The target was NCTC10616_02018, a UPF0225 family protein from Pseudomonadota; the sequence used may be one domain of it. Its site combined a stretch of beta strands, a neighbouring helical surface and several loops, including the C-terminal tail.

Target sequence: MNTHHTPPCPCGSGTSYAGCCRPLHLRHILPATAETLMRARYSAYVLHLIDYIVATTVPAQQAFLDAAELMQWSIGTEWLGLNVIAHRNFGKQHAQVEFEACFRDGQHRSAHHELSGFVNIGGQWYFIDPTVPHPAMKQPCICGSGKKFKACCGKYLQPAA

Starting minibinder, 63 residues: MIIKRRVEVTYRNRKFYVDVEHDTDTGDELFRVYTEDGWAANSMLFFDDAPSPRRVVKEFVLN

Predicted complex (target, then binder):
């Protein structure tokens, strides 16, 4: 380990990794907001901490994730930065974070613009993965609240327009 | 001029729809990826030659 340097956090917060995402990655503390979780997930991709990516996805969705493929993506990508554009809470249980992540795959550079939905379950924030199977719109939500998916987490998977 | 098209992609036994907007003045391509149910929260702007729609869907699923 670097004995006399405090590397900057990959999430772009402007503070050290040790003072920003590392305590979250070690599971010593939980993210206080969805934005903090999103930054921690970005840093986890940069640092190849795929267990963190899986563990911070809605529990009902975790079995659909392919950890080996996520690792290959994480290692094979040159991560060029993260810009958080907006963060909005919807009651105490939901949030959306709008961000842009830049990376390079070989000689091609791209910017991914995303509006990500997050849900708080039992005091812990989770990313809602829009790409995995979800319940029908009128069935119970993936968060375990008992609300219909359409009226709960499903609201926060729609594109902004 | 913006040229628009939609491509259907199957990835890991799941269907996705990919809307592509090609800017003929800049060469930029903007991809919007939707699940079969119409859920999506991602768009991808490529500043160079864009990869195939299947590759873009892979990036959407993994990112």
């Amino acid at each position: 380990m670097n004995t006399h340097h405090t590397p900057p956090c990959p999430c772009g917060s402007g503070t050290s990794y040790a003072g920003c995402c590392r305590p979250l990655h070690l599971r010593h503390i939980l993210p206080a907001t969805a934005e903090t979780l999103m930054r921690a997930r970005y840093s986890a991709y940069v640092l190849h901490l795929i267990d963190y990516i899986v563990a911070t996805t809605v529990p009902a969705q975790q079995a659909f994730l392919d950890a080996a493929e996520l690792m290959q993506w994480s290692i094979g990508t040159e991560w060029l930065g993260l810009n958080v554009i907006a963060h909005r809470n919807f009651g105490k249980q939901h949030a959306q974070v709008e961000f842009e992540a830049c990376f390079r795959d070989g000689q091609h550079r791209s910017a991914h613009h995303e509006l990500s939905g997050f849900v708080n379950i039992g005091g812990q924030w989770y990313f809602i993965d829009p790409t995995v199977p979800h319940p029908a719109m009128k069935q119970p939500c993936i968060c375990g609240s008992g609300k219909k998916f359409k009226a709960c987490c499903g609201k926060y998977l729609q594109p902004a327009a | 001029m913006i040229i628009k098209r939609r491509v259907e992609v199957t990835y890991r036994n799941r269907k996705f729809y990919v809307d592509v907007e090609h800017d003929t003045d800049t060469g930029d391509e903007l991809f919007r990826v939707y699940t079969e149910d119409g859920w999506a929260a991602n768009s991808m702007l490529f500043f160079d030659d864009a990869p195939s729609p299947r590759r873009v869907v892979k990036e959407f699923v993994l990112n």

All the structures and binding outcomes described here came from computation, and none was measured. Each round mutated the working design, meaning the best one so far, and was judged against it. The starting binder could not be placed reliably on the target.

In round 1, Y11->N was predicted to be damaging. It replaced an aromatic ring on the binder's first strand with a short amide. Neither version had a dependable modelled position on the target, so contacts could not explain the result.

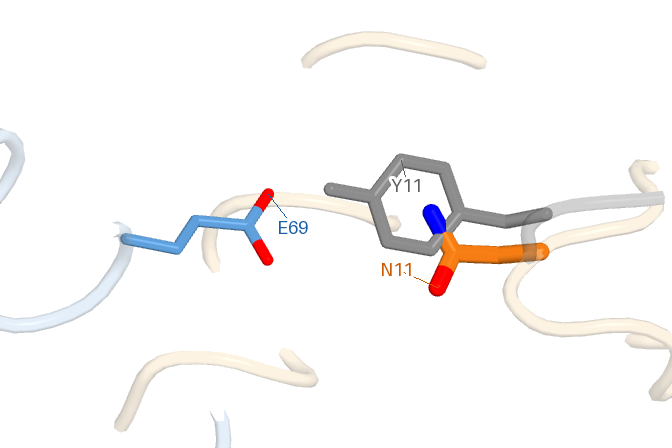
Binder mutation Y11->N beside target E69, with the old side chain in gray, the new one in orange and the target in blue. Throughout, dashed lines are the polar contacts of just the one model drawn; the discussion ignores those that don't recur across predictions.

Round 2 tried R55->P, which came out behind in the prediction. Again there was no trustworthy complex to inspect. Position 55 lay in the binder's helix, where proline, lacking a backbone NH, may have been a poor fit; the positive charge was also removed.

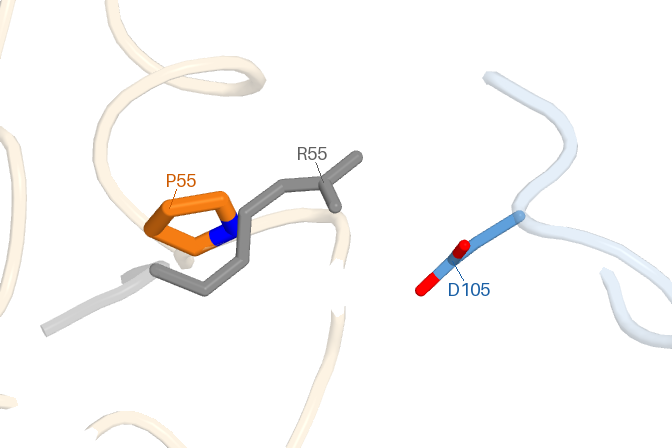
Binder mutation R55->P, shown with target D105.

With L62->H in round 3, the binder was predicted to bind more weakly. A hydrophobic side chain near the end of its helix became a polar ring, but the placement stayed uncertain and no particular contact could be blamed.

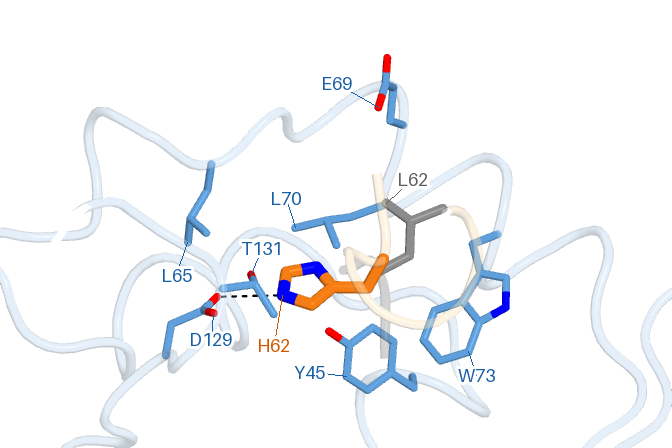
Binder mutation L62->H among target residues including Y45, E69, L70 and W73.

N63->S, in round 4, was predicted to be advantageous and entered the working design. The binder now took up a well-defined position, with its terminal serine hydrogen bonded to target H112. The small hydroxyl may have fitted there more easily than the amide, although there were no reliable earlier contacts for comparison.

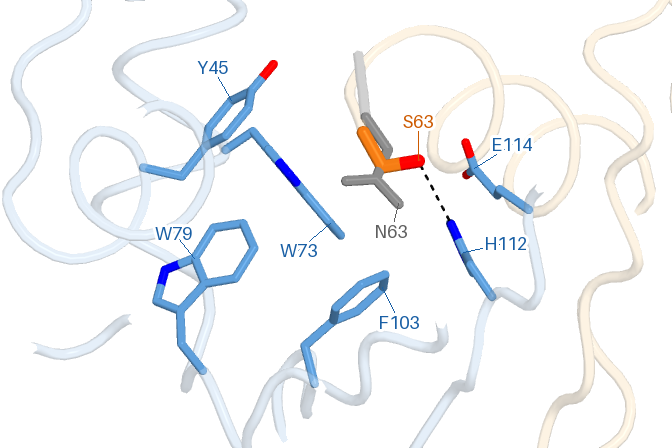
Binder mutation N63->S with target Y45, W73, H112 and their neighbours.

Round 5 made D48->F, and it was predicted to be harmful. The binder's loop aspartate had rested against target H108 and R109, hydrogen bonding to the R109 backbone through both its side chain and its own backbone. With phenylalanine the complex was no longer well defined. A ring cannot supply that side-chain bond, which may have helped hold the loop in place.

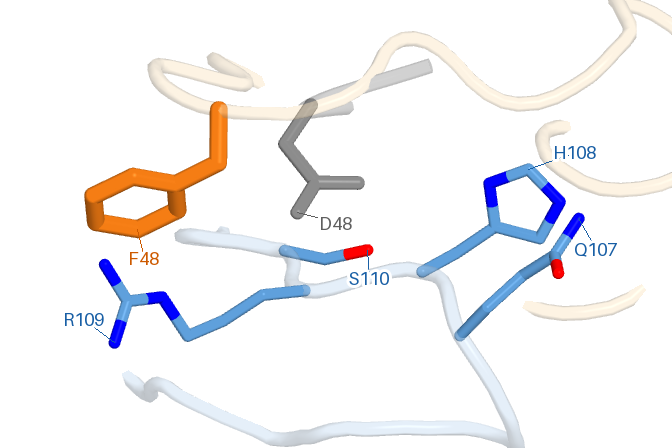
Binder mutation D48->F beside target Q107, H108, R109 and S110.

The R55->F variant of round 6 came out behind in the prediction. Binder R55 had only grazed target H108, yet replacing it left the placement uncertain. So faint a contact explained little, but the setbacks with both proline and phenylalanine suggested that arginine's charge or flexible reach was useful.

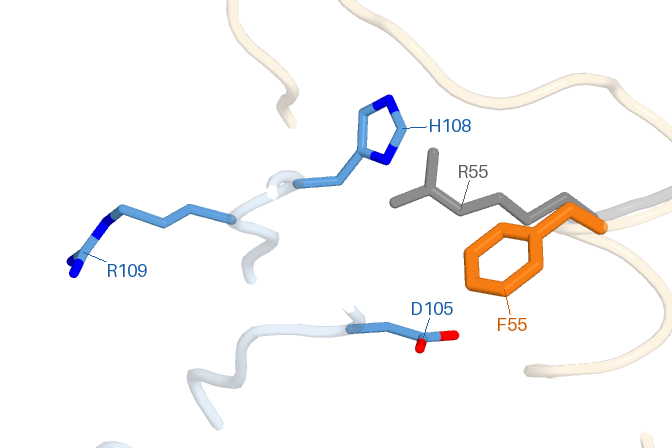
Binder mutation R55->F with target D105, H108 and R109.

In round 7, Y11->W was predicted to be tolerated, with no clear gain, so tyrosine stayed. Binder Y11 had both lain against target E69 and hydrogen bonded to it, while tryptophan kept only the packing. Taken with the asparagine result, this suggested that a large aromatic surface mattered more than the bond.

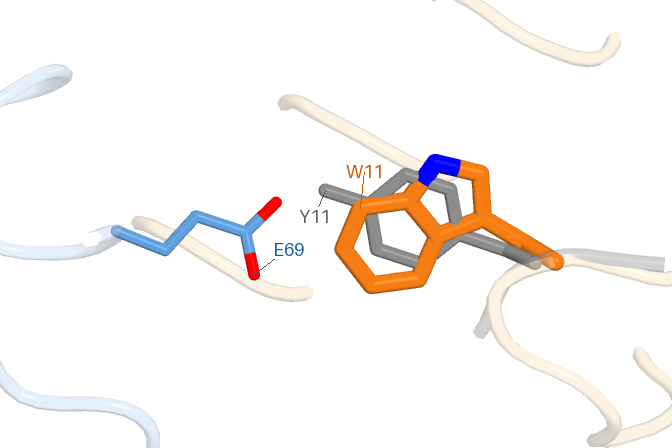
Binder mutation Y11->W next to target E69.

Round 8 introduced E59->M, and the design was predicted to bind far more tightly. The glutamate, on the binder's helix, had touched target W73 and hydrogen bonded to S110 and H112, but it also sat close to the negative charge of target D105. Methionine nestled against target W73, F103 and D105, probably relieving the repulsion while giving the two aromatic rings a nonpolar partner.

The interface shifted elsewhere too. On the binder's fourth strand, S43 paired its backbone with target H113, M44 met target H112, and the L45 backbone bonded to target S110. Binder W39 left target H134 and F149, and binder N42 lost a backbone bond to target L115. M59 was carried forward.

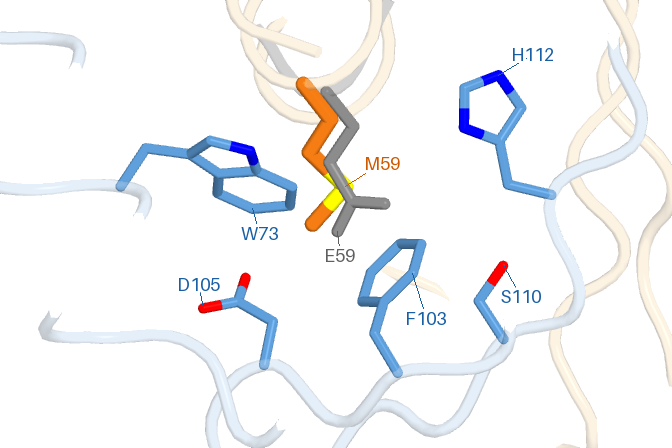
Binder mutation E59->M among target W73, F103, D105, S110 and H112.

F46->H, in round 9, was predicted to be very damaging. The phenylalanine on the binder's fourth strand had lain against target H108 and S110. Histidine traded that packing for a hydrogen bond to S110, and the neighbouring backbone bond from binder L45 disappeared. New contacts from binder W39 to target H134 and from binder N42 to target H112 did not compensate. The nonpolar ring seemed to help seat this strand.

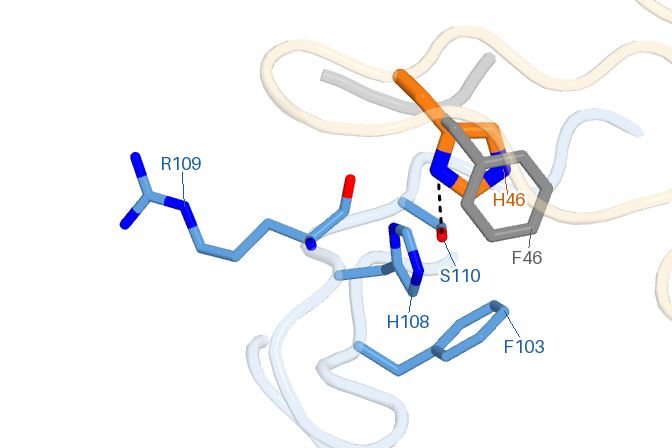
Binder mutation F46->H with target F103, H108, R109 and S110.

Round 10 tested F46->D, which came out far behind in the prediction. The ring that had covered target H108 and S110 was gone, and the binder could no longer be positioned with confidence. A short, charged side chain is costly to bury and was probably a poor substitute on this surface.

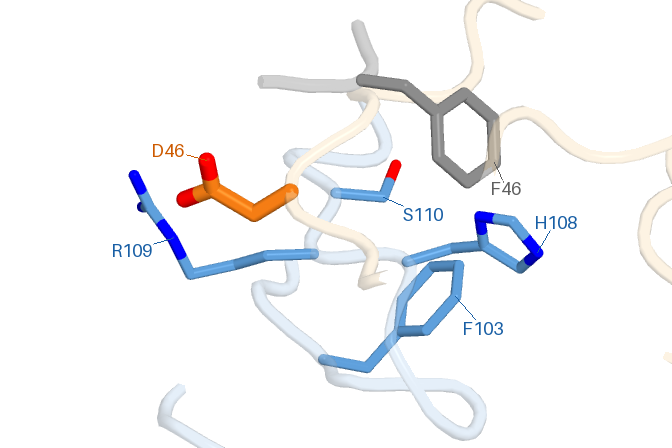
Binder mutation F46->D, laid onto the earlier design's pose, with target F103, H108, R109 and S110.

The pair R12->H/F46->L in round 11 was predicted to bind much more weakly. At binder loop position 12, a salt bridge to target E69 became a hydrogen bond. Leucine at 46 kept no lasting contact with the target, the backbone bonds from binder L45 and F47 to target S110 and R109 were lost, and binder P51 left target H108. Binder W39 and S63 gained contacts with target H134 and H112, respectively. The two mutations could not be judged separately, though the losses around position 46 suggested that hydrophobicity alone did not replace phenylalanine.

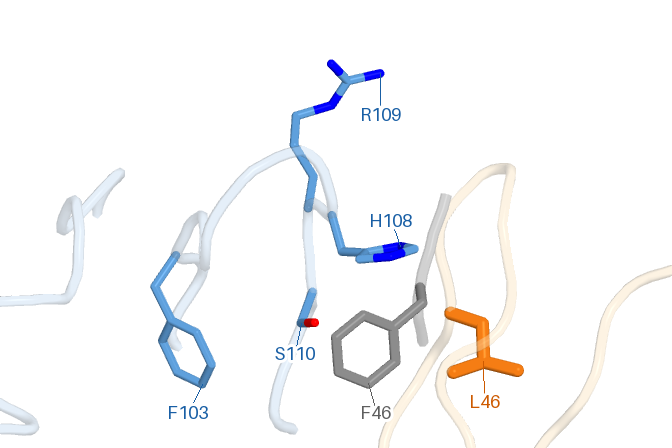
Binder mutation F46->L beside target F103, H108, R109 and S110.

In round 12, F60->M was predicted to be strongly harmful. The phenylalanine on the binder's helix had pressed against target T131, which methionine scarcely reached, while binder W39 gained packing on target H134. These modest changes did not fully explain so large a drop. The rigid ring may also have supported the binder's own fold.

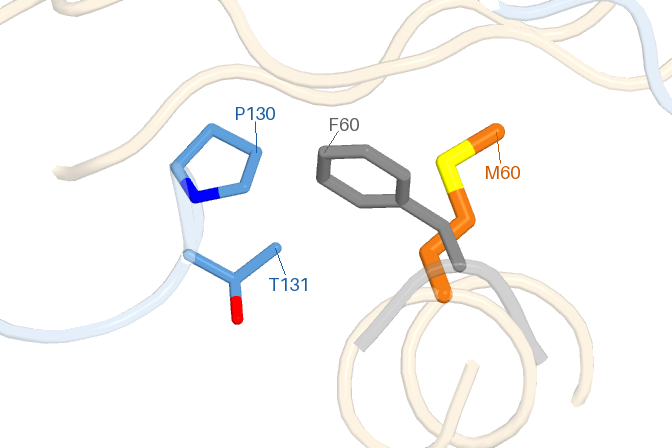
Binder mutation F60->M near target P130 and T131.

Round 13 brought R14->E, and weaker binding was predicted. Arginine on the binder's second strand had stretched along target V132 and P133, whereas glutamate only brushed P133. Since both partners were nonpolar, the shorter side chain may have mattered as much as the reversed charge.

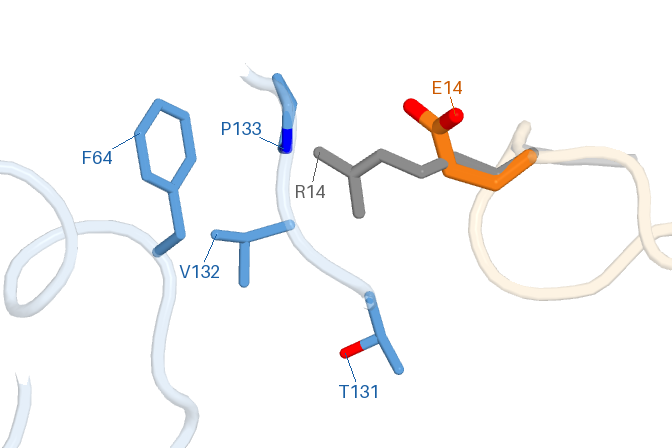
Binder mutation R14->E with target F64, T131, V132 and P133.

R12->K/N42->G came out ahead in the prediction in round 14, and both mutations joined the working design. Binder R12 had formed a salt bridge with target E69, and lysine reached both E69 and D66, a plausible match for this acidic patch. On the binder's fourth strand, N42 had skimmed target H112, H113 and E114, while glycine skimmed only H113.

Binder Y34 and T35 gained packing on target A160 and T131, respectively, and binder D37 moved its hydrogen bond to the backbone of target H134. Binder R14 lost touch with target V132, as did binder V61 with target T131. The benefit could have come from the added charge pairing, the room left by glycine, or both.

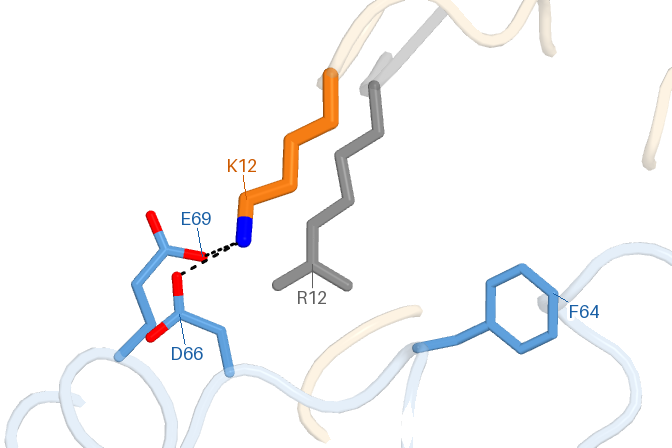
Binder mutation R12->K beside target F64, D66 and E69.

In round 15, L62->F was predicted to be damaging. Both side chains sat against target E69, L70 and W73, and both versions kept a backbone bond to target Y45. The backbone of binder S43 even gained a bond to target H112. The contacts therefore did not account for the result, though the larger, flatter ring may have fitted this helical surface less well.

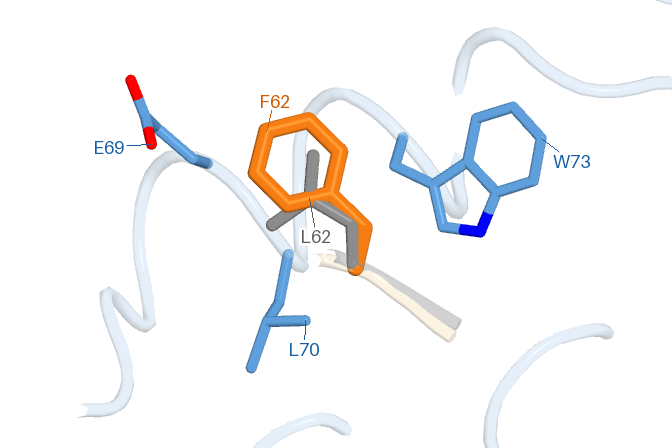
Binder mutation L62->F against target E69, L70 and W73.

Round 16 combined Y11->N/G38->Y and was predicted to bind more weakly. Binder Y11 had hydrogen bonded to target E69, and the backbone of loop residue G38 had paired with target A160; neither replacement held a steady contact. Binder R14, Y34 and T35 also lost packing, despite new contacts from binder R14, F16 and D37 to the target loop spanning T131 to H134. Asparagine had already been unfavourable alone in the starting design, so the cost of replacing the flexible glycine remained uncertain.

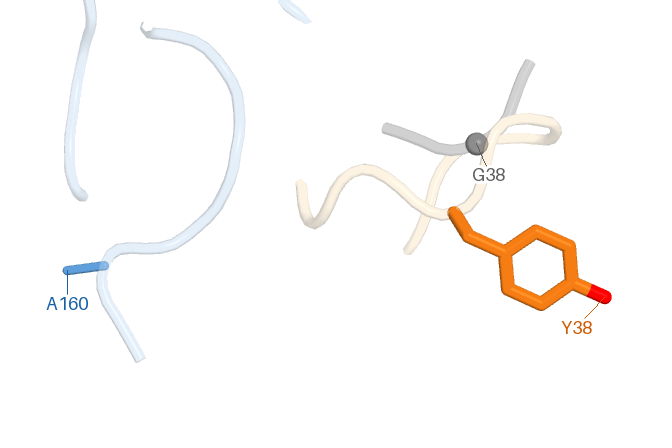
Binder mutation G38->Y near target A160.

For round 17, Y34->M/M44->N was predicted to be harmful. Methionine on the binder's third strand kept tyrosine's contact with target A160. At binder position 44, asparagine still touched target H112 and hydrogen bonded to it and S110, but gave up methionine's packing on target F103. Bonds from binder D37 to target H134 and from binder S63 to target Y45 also went. Losing nonpolar cover on F103 was a plausible cause, but neither mutation was tested alone.

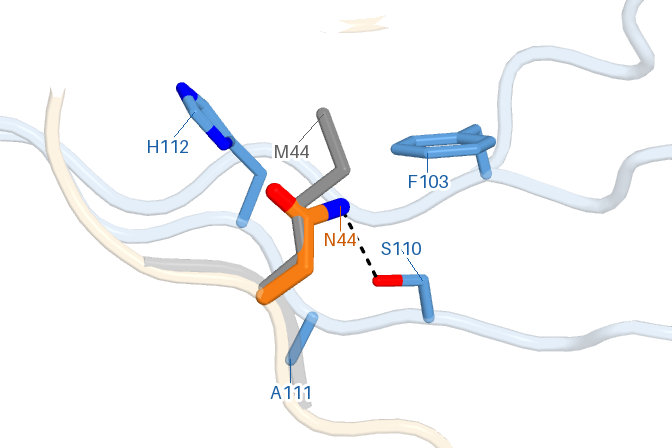
Binder mutation M44->N with target F103, S110, A111 and H112.

L45->H, in round 18, was predicted to be harmless but no improvement, and leucine was retained. Either residue on the binder's fourth strand bonded through its backbone to target S110 and A111. Those bonds did not involve the side chain, which probably explained the indifference.

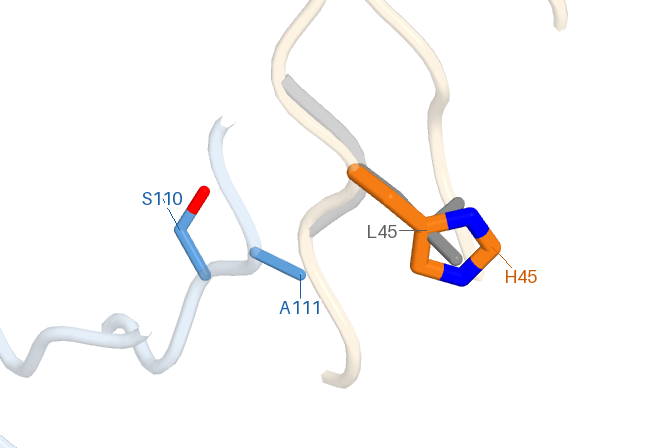
Binder mutation L45->H alongside target S110 and A111.

Round 19 tried T35->Y, which fell far behind in the prediction. Threonine on the binder's third strand had rested on target T131. Tyrosine touched both P130 and T131 and bonded to the P130 backbone, and binder V61 also reached T131, but binder D37 lost its bond to the target H134 backbone. The contacts alone did not explain so large a penalty; the bulky ring may have crowded this target loop.

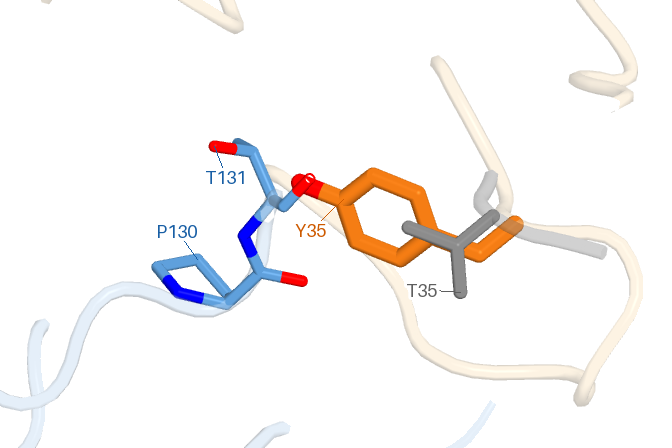
Binder mutation T35->Y beside target P130 and T131.

The best design overall was the working design from round 14, carrying R12->K/N42->G/E59->M/N63->S. It was predicted to bind far more tightly than the start, with a confidently modelled interface.

Final sequence: MIIKRRVEVTYKNRKFYVDVEHDTDTGDELFRVYTEDGWAAGSMLFFDDAPSPRRVVKMFVLS

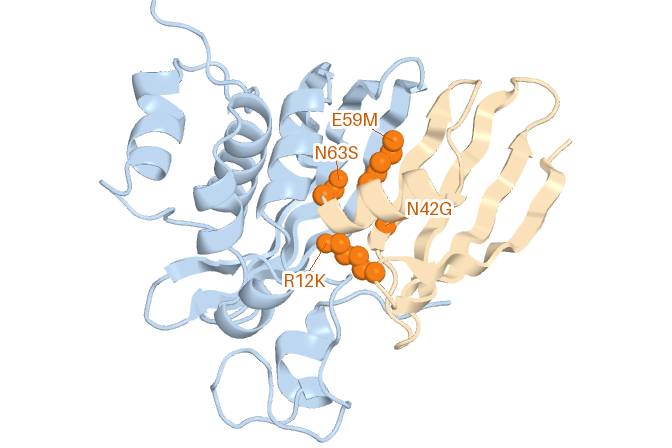
The whole final complex, with the target in pale blue, the binder in pale orange and the side chains that differ from the start as orange spheres.

The predictions favoured a binder whose fourth strand paired with the target's backbone, through binder S43, L45 and F47 against target H113, A111 and R109. Along that strand they preferred phenylalanine at 46 and probably a nonpolar residue at 44, while 45 accepted histidine as well as leucine. On the binder's helix they favoured uncharged methionine at 59 against target W73 and F103, phenylalanine at 60, leucine at 62, and arginine at 55, which formed a salt bridge with target D105 in the final model. A small serine suited position 63.

Elsewhere, the favoured binder had an aromatic residue at 11, lysine at 12 facing target D66 and E69 (tested only together with glycine at 42), arginine at 14 and compact threonine at 35. Binder G38 and A40 bonded to the backbone of the target's tail, and binder W39, never varied, lay among target residues including H134, M137, F149 and L157. The predictions argued against an acid near target D105, polar replacements for binder F46, and bulky rings at binder positions 35 and 62, even where a substitution added hydrogen bonds or packing.